Biochemist: How does a protein grip a hydrophobic patch on neighboring helices when arginines line its rim? That is the problem posed by this site on the HPt domain-containing protein from Novosphingobium lindaniclasticum.

The target is: MVTEARDPFAAVRARFVDRLIDDRATLAKEDALSNDAAKVTAHRLAGLAGTLGYTEVSLAAKALEALLMDKGSVTPEAGEARDLLLEQIDLLLSQ

The starting minibinder, 73 residues long, is: SKEERKEETLKILRFVFNKSGHMEEYYKIEKKVKKGEKLSEKDKEKIKKIYSEAIPADGTADELLETMLKELN

The two are predicted to dock like this:
Amino acid sequence: MVTEARDPFAAVRARFVDRLIDDRATLAKEDALSNDAAKVTAHRLAGLAGTLGYTEVSLAAKALEALLMDKGSVTPEAGEARDLLLEQIDLLLSQ
Amino acid sequence: SKEERKEETLKILRFVFNKSGHMEEYYKIEKKVKKGEKLSEKDKEKIKKIYSEAIPADGTADELLETMLKELN
């Protein structure tokens, strides 16, 4: 009660974090970068993480999204960006 | 506190308006909120429109928007 009244976004953050576990699994798949799943997930994370103050996840997601939109989806650079995003997600989840 | 919740909500709104390139509109809304003025229905529709440009629609995004509008009231 008091916690929800002081942070009206607590439920939204919890819902975001719950989904983040599934997003990580999607991004970690071997074929994630060769289909649209990674692009869709990165796009959504870039927006929502940023609004909720998870800046590092948002920035990493934006970087991956940009690489998937530019000159083909499966490049070494996109793979590196995906790994960085996974690292930022793991850091957030460990908190 | 009520003021702390409004400030947190304004931070989220700022991010949304900045992402979609509408910072002039953000400052107009911020000024009303800090004066204690209620947002008009026209203000709320503008927020909804700009939000939809910035944040992909889903259940979490919808809940965030509804909560923001409630806290700015």
């Amino acid at each position: 009660m008091v916690t929800e009244a002081r942070d009206p976004f607590a439920a939204v953050r919890a819902r975001f974090v719950d989904r983040l576990i599934d997003d990580r699994a999607t991004l970690a798949k071997e074929d994630a970068l060769s289909n649209d799943a990674a692009k869709v997930t990165a796009h959504r994370l870039a927006g929502l993480a940023g609004t909720l103050g998870y800046t590092e996840v948002s920035l990493a997601a934006k970087a991956l999204e940009a690489l998937l939109m530019d000159k083909g989806s499966v490049t070494p650079e996109a793979g590196e960006a995906r790994d960085l995003l996974l690292e930022q997600i793991d850091l957030l989840l460990s908190q | 506190s009520k003021e702390e919740r409004k400030e947190e909500t304004l931070k989220i709104l700022r991010f949304v308006f900045n992402k979609s390139g509408h910072m002039e509109e953000y400052y107009k809304i911020e000024k009303k909120v800090k004066k204690g003025e209620k947002l008009s229905e026209k203000d709320k529709e503008k927020i909804k429109k700009i939000y939809s440009e910035a944040i992909p629609a889903d259940g979490t995004a919808d809940e965030l928007l509804e909560t923001m509008l409630k806290e700015l009231n």

Structural biologist: Every structure and outcome here is a computed prediction, with no binding measurements behind it.

Biochemist: The first trial is I12R. Binder Ile12, in helix 1, rests against target Phe9 and Thr51.

Structural biologist: Predicted binding is improved, and this becomes the working design. Arg12 keeps those contacts, reaches target Leu52 and hydrogen-bonds to the backbone of Thr51 and Leu52. A long, positive side chain probably suits the end of this target helix, despite target Arg13 nearby.

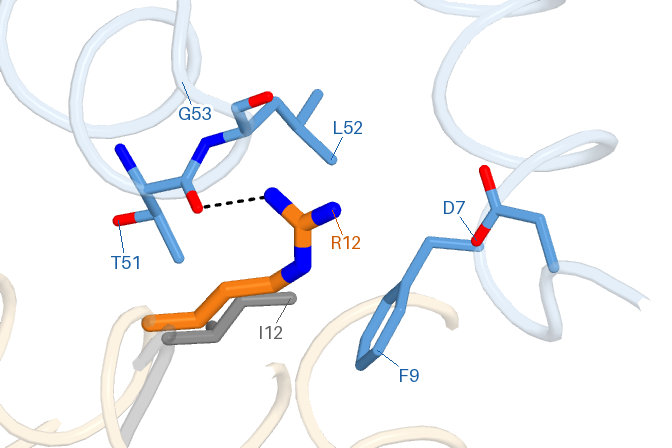
I12R, with the old side chain gray, the new one orange, and target residues including Phe9, Thr51 and Leu52 blue. These views use one predicted model apiece and draw its polar contacts as dashes; only those that persist from model to model count as bonds in the text.

Biochemist: What about R12H/L64R/M68V? Besides that arginine, it replaces Leu64 and Met68 in binder helix 4. Both touch target Phe9, and Leu64 also meets Val12, Thr51 and Leu52.

Structural biologist: It ranks far lower. His12 and Arg64 both lose target Leu52, while Val68 retains Phe9. Putting a charge among hydrophobic groups may be costly, though the mutations cannot be judged separately.

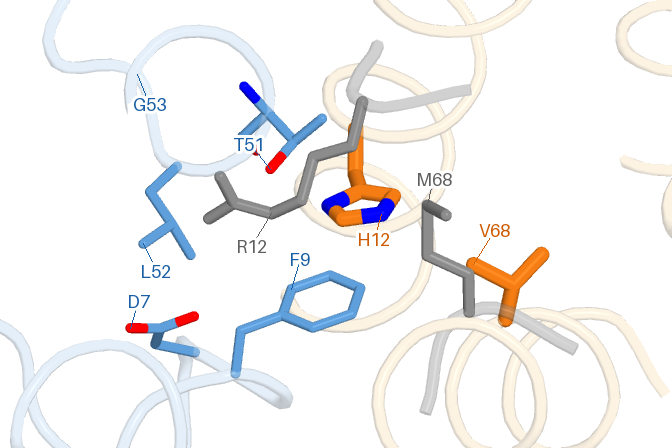
R12H and M68V near target Phe9, Thr51 and Leu52.

Biochemist: Binder Phe15, in helix 1, lies over target Gly47, Gly50 and Thr51. What does F15Y do?

Structural biologist: It is expected to hurt. Tyr15 keeps those contacts and adds hydrogen bonds to target Ser58 and the Ala46 backbone, so contacts alone don't explain it. Perhaps the bonds fail to repay the cost of stripping water from the hydroxyl.

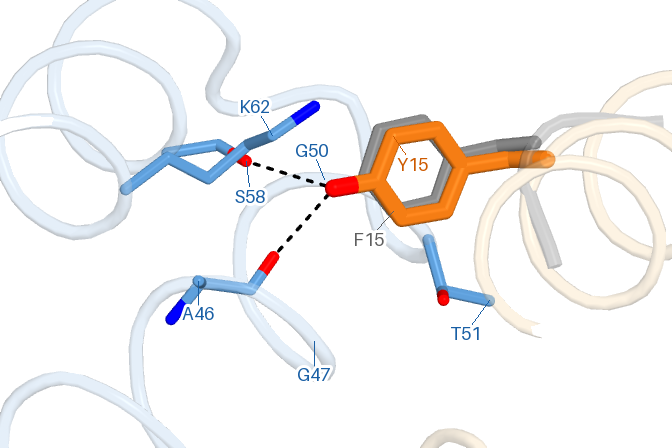
F15Y beside target Ala46, Gly47, Gly50, Thr51 and Ser58.

Biochemist: R12Y/I55T/L64F changes binder Arg12 and Leu64, both against target Phe9, Thr51 and Leu52, and the binder's loop residue Ile55, against target Gly47 and Leu48.

Structural biologist: Predicted binding is greatly reduced. Tyr12 hydrogen-bonds to target Arg13 but leaves Thr51 and Leu52. Thr55 trades target Gly47 for a hydrogen bond to Thr51, and Phe64 keeps leucine's partners. Letting go of the helix end may contribute.

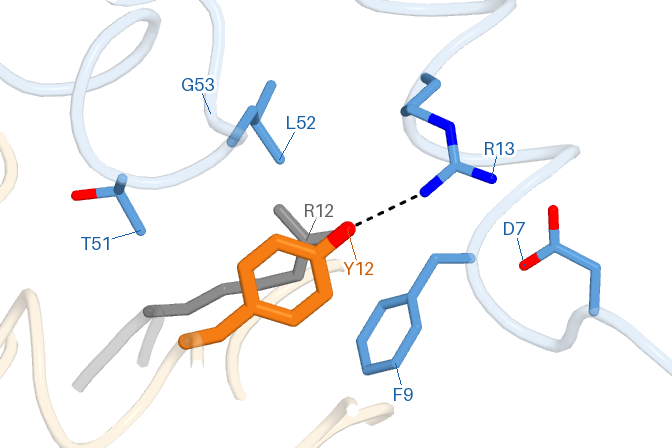
R12Y with target Phe9, Arg13, Thr51 and Leu52.

Biochemist: And D58E? Asp58, in the binder's loop, forms a salt bridge with target Arg19.

Structural biologist: It is predicted to be tolerated, without gain, so Asp58 stays. Glu58 keeps the bridge and also touches target Arg44. The charge seems to matter more than the reach.

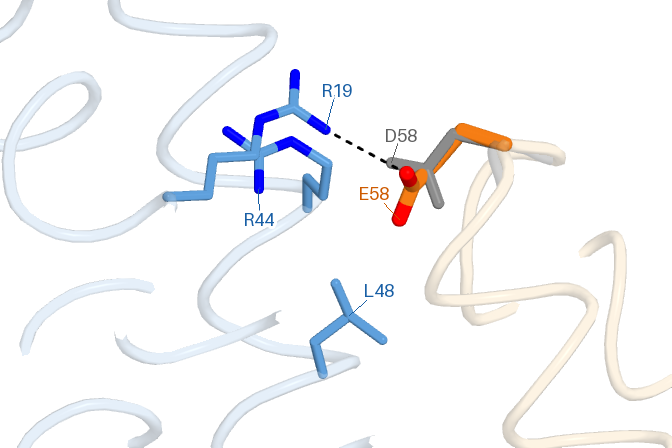
D58E near target Arg19, Arg44 and Leu48.

Biochemist: F15A removes the binder's ring from target Gly47, Gly50 and Thr51. How does that fare?

Structural biologist: It is predicted to be very damaging. Ala15 only grazes target Gly50 and Thr51, and binder Arg12 loses its hold on Leu52. Glycines leave the helix backbone exposed, and a methyl group is probably too small to cover it.

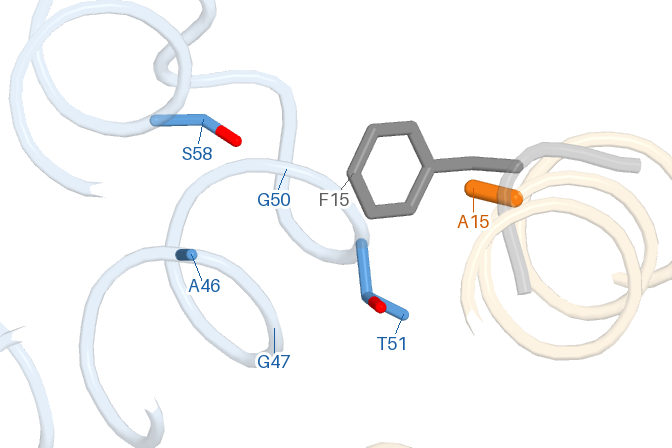
F15A opposite target Gly47, Gly50 and Thr51.

Biochemist: Next is T9V/R12L/L64Y. All three original binder residues touch target Phe9, with Arg12 and Leu64 also on Thr51 and Leu52.

Structural biologist: This ranks far below the working design. The binder cannot be placed reliably, so there are no new contacts to interpret and no single mutation to blame.

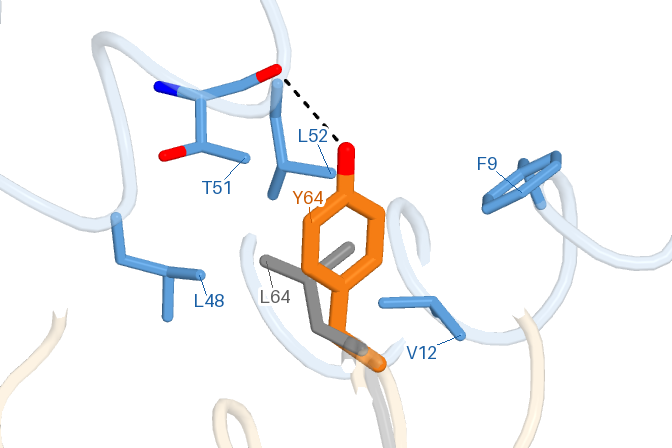
L64Y among target Phe9, Val12, Leu48, Thr51 and Leu52.

Biochemist: R12D/T60V/L64Y replaces the same arginine and leucine, along with Thr60, which contacts target Leu48 from binder helix 4.

Structural biologist: Predicted binding is again sharply reduced, and the arrangement is uncertain. Aspartate would plausibly be a poor partner for backbone carbonyls, but this trial does not isolate it.

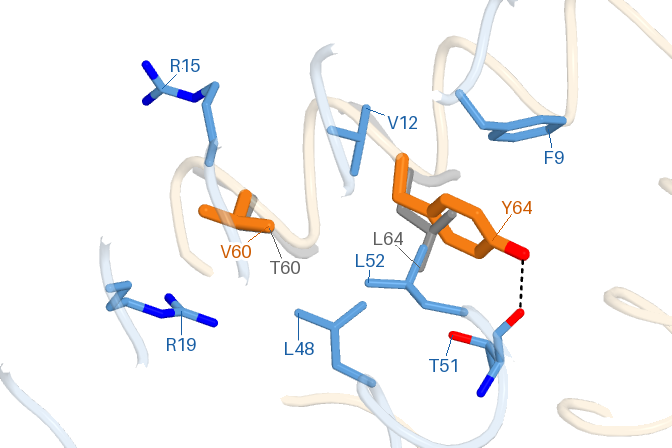
L64Y and T60V with target Phe9, Val12, Arg15 and Leu48.

Biochemist: How about R12Y/A61L/T67P? Binder Arg12 holds the target's helix end, while in helix 4, Ala61 brushes target Leu48 and Thr67 meets target Pro8 and Phe9.

Structural biologist: The combination is expected to hurt badly, and no dependable binding geometry emerges. Proline may disrupt helix 4, and losing the arginine could add to the cost.

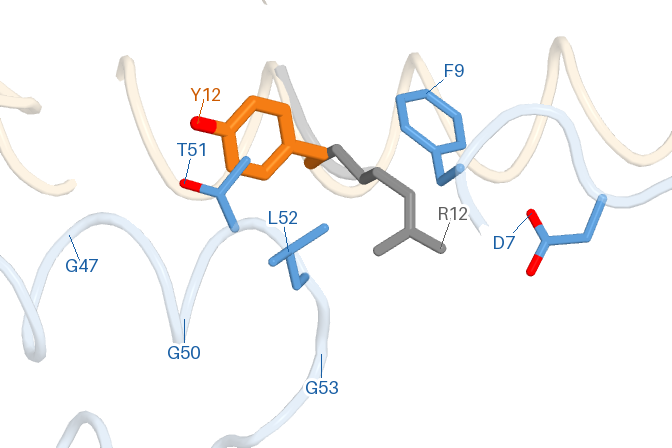
R12Y, with the variant laid onto the earlier design's pose, near target Phe9, Thr51 and Leu52.

Biochemist: F15L puts leucine where the binder's ring covers target Gly47, Gly50 and Thr51.

Structural biologist: It ranks much lower. Leu15 scarcely reaches target Gly50 and Thr51, and binder Arg12 loses its packing against Leu52. Taken with alanine and tyrosine, this suggests the surface prefers a flat ring without a polar tip.

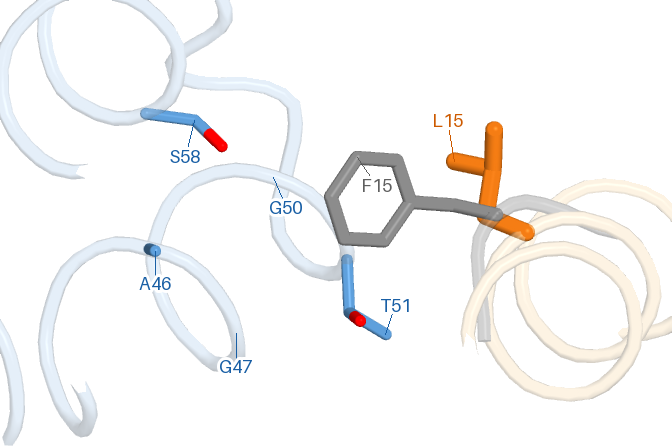
F15L facing target Gly47, Gly50 and Thr51.

Biochemist: Then comes R5L/K19F/T60I. In binder helix 1, Arg5 touches target Pro8, and Lys19 touches target Ala46 and Gly47. Binder Thr60 sits on target Leu48.

Structural biologist: The set is predicted to be advantageous and joins I12R in the working design. Leu5 keeps Pro8, Phe19 adds target Lys62, and Ile60 adds target Arg15, Phe16 and Arg19. Broader nonpolar packing, perhaps including the stems of those charged residues, is a likely reason, though no mutation can take the credit alone.

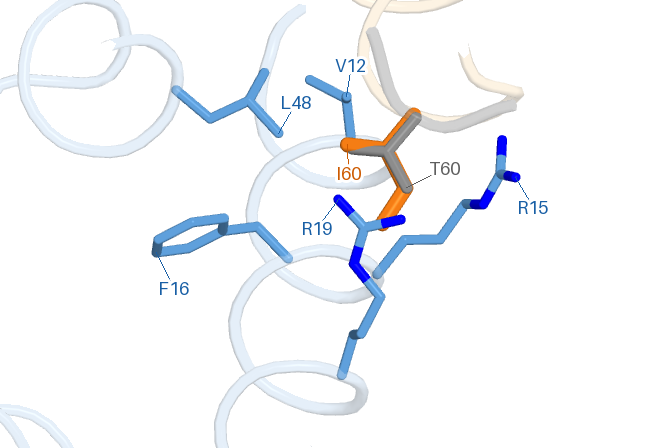
T60I amid target Val12, Arg15, Phe16, Arg19 and Leu48.

Biochemist: V16L/D58E/I60L alters that new isoleucine, the binder's bridge to target Arg19, and binder Val16, which touches target Thr51 from helix 1.

Structural biologist: Predicted binding is strongly reduced. Leu16 hardly meets Thr51, Leu60 exchanges target Leu48 for Val12, and Glu58 keeps the bridge. Since D58E alone is tolerated in the earlier design, poor shape at binder position 16 or 60 seems the likelier cause.

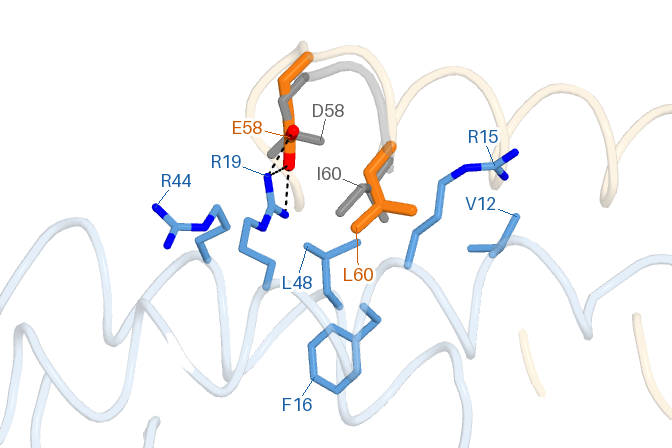
I60L and D58E beside target Val12, Arg15, Phe16, Arg19 and Leu48.

Biochemist: What of L5R/H22N/G59E? On the binder, Leu5 touches target Pro8, loop residue His22 has no consistent target partner, and Gly59 in helix 4 just skims target Arg15.

Structural biologist: Predicted binding is essentially unchanged, so the working design stands. Arg5 keeps Pro8, Asn22 still finds no steady contact, and Glu59 forms a salt bridge with target Arg15. That bridge may gain little in competition with water.

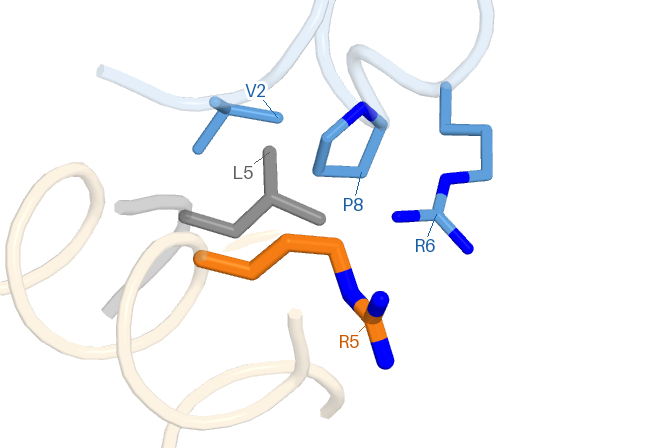
L5R near target Val2, Arg6 and Pro8.

Biochemist: L64W changes only the binder leucine that lies among target Phe9, Val12, Thr51 and Leu52.

Structural biologist: It is predicted to be severely damaging. Trp64 has the same neighbors, but binder Arg12 loses its packing with target Phe9 and Leu52 and its hydrogen bond to Thr51. The bulky ring probably crowds a patch that both binder helices share.

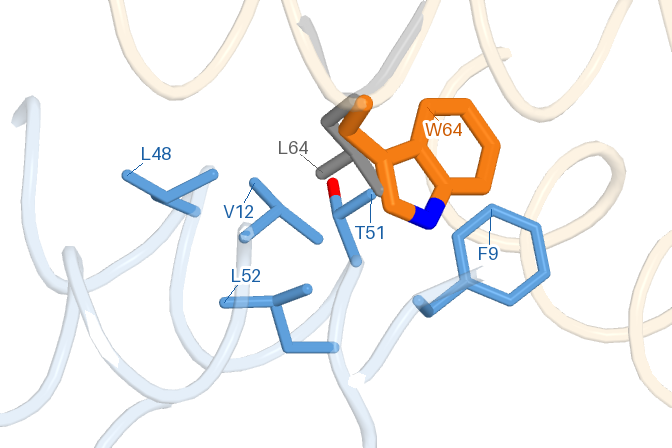
L64W among target Phe9, Val12, Thr51 and Leu52.

Biochemist: And R12K? Binder Arg12 lies against target Phe9, Thr51 and Leu52, bonding to the backbone of the latter pair.

Structural biologist: It ranks about level, and Arg12 is retained. Lys12 touches target Phe9 and Thr51 but lacks the Leu52 contact and the hydrogen bonds. Those bonds therefore look dispensable, while length and positive charge may be what counts.

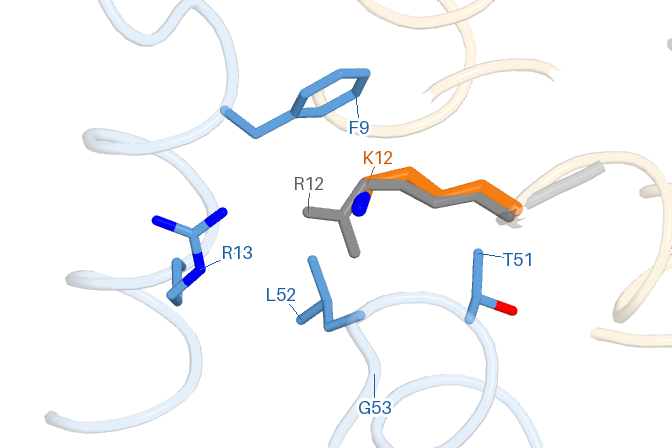
R12K with target Phe9, Arg13, Thr51 and Leu52.

Biochemist: What does D58E do in the current working design, where binder Asp58 still pairs with target Arg19?

Structural biologist: Predicted binding is about the same, and the mutation is not kept. Glu58 preserves the bridge and touches target Arg44, which binder Pro56 gives up. Either acid appears to serve.

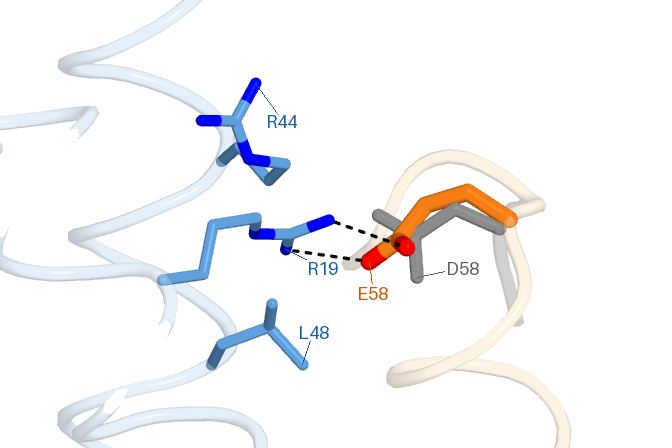
D58E alongside target Arg19, Arg44 and Leu48.

Biochemist: Which design comes out best overall?

Structural biologist: The one carrying R5L/I12R/K19F/T60I. It ranks far higher than the start, and its interface is predicted with confidence.

Its sequence is: SKEELKEETLKRLRFVFNFSGHMEEYYKIEKKVKKGEKLSEKDKEKIKKIYSEAIPADGIADELLETMLKELN

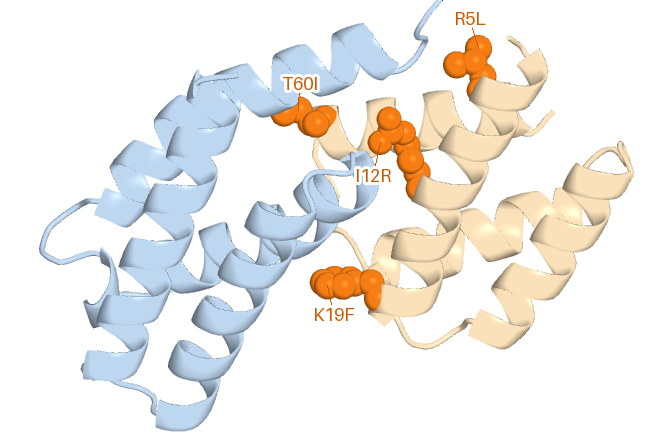
The whole final complex, with the target pale blue, the binder pale orange, and side chains that differ from the start as orange spheres.

Biochemist: So what does this target want from a binder?

Structural biologist: The predictions favor a closely fitted nonpolar center, with binder Phe15 over target Gly47 and Gly50, and binder Leu64 among target Phe9, Val12, Thr51 and Leu52. At binder position 12 they favor a long, positive side chain, either arginine or lysine. Binder Leu5, Phe19 and Ile60 are favored as a set. At the rim, either acid at binder position 58 pairs with target Arg19.

They argue against shrinking binder Phe15 or giving it a hydroxyl, and against tryptophan at binder position 64. Other aromatics or arginine at 64, and proline in helix 4, appear only in low-ranking combinations, so those warnings are less certain. Added hydrogen bonds and salt bridges do not by themselves promise better predicted binding.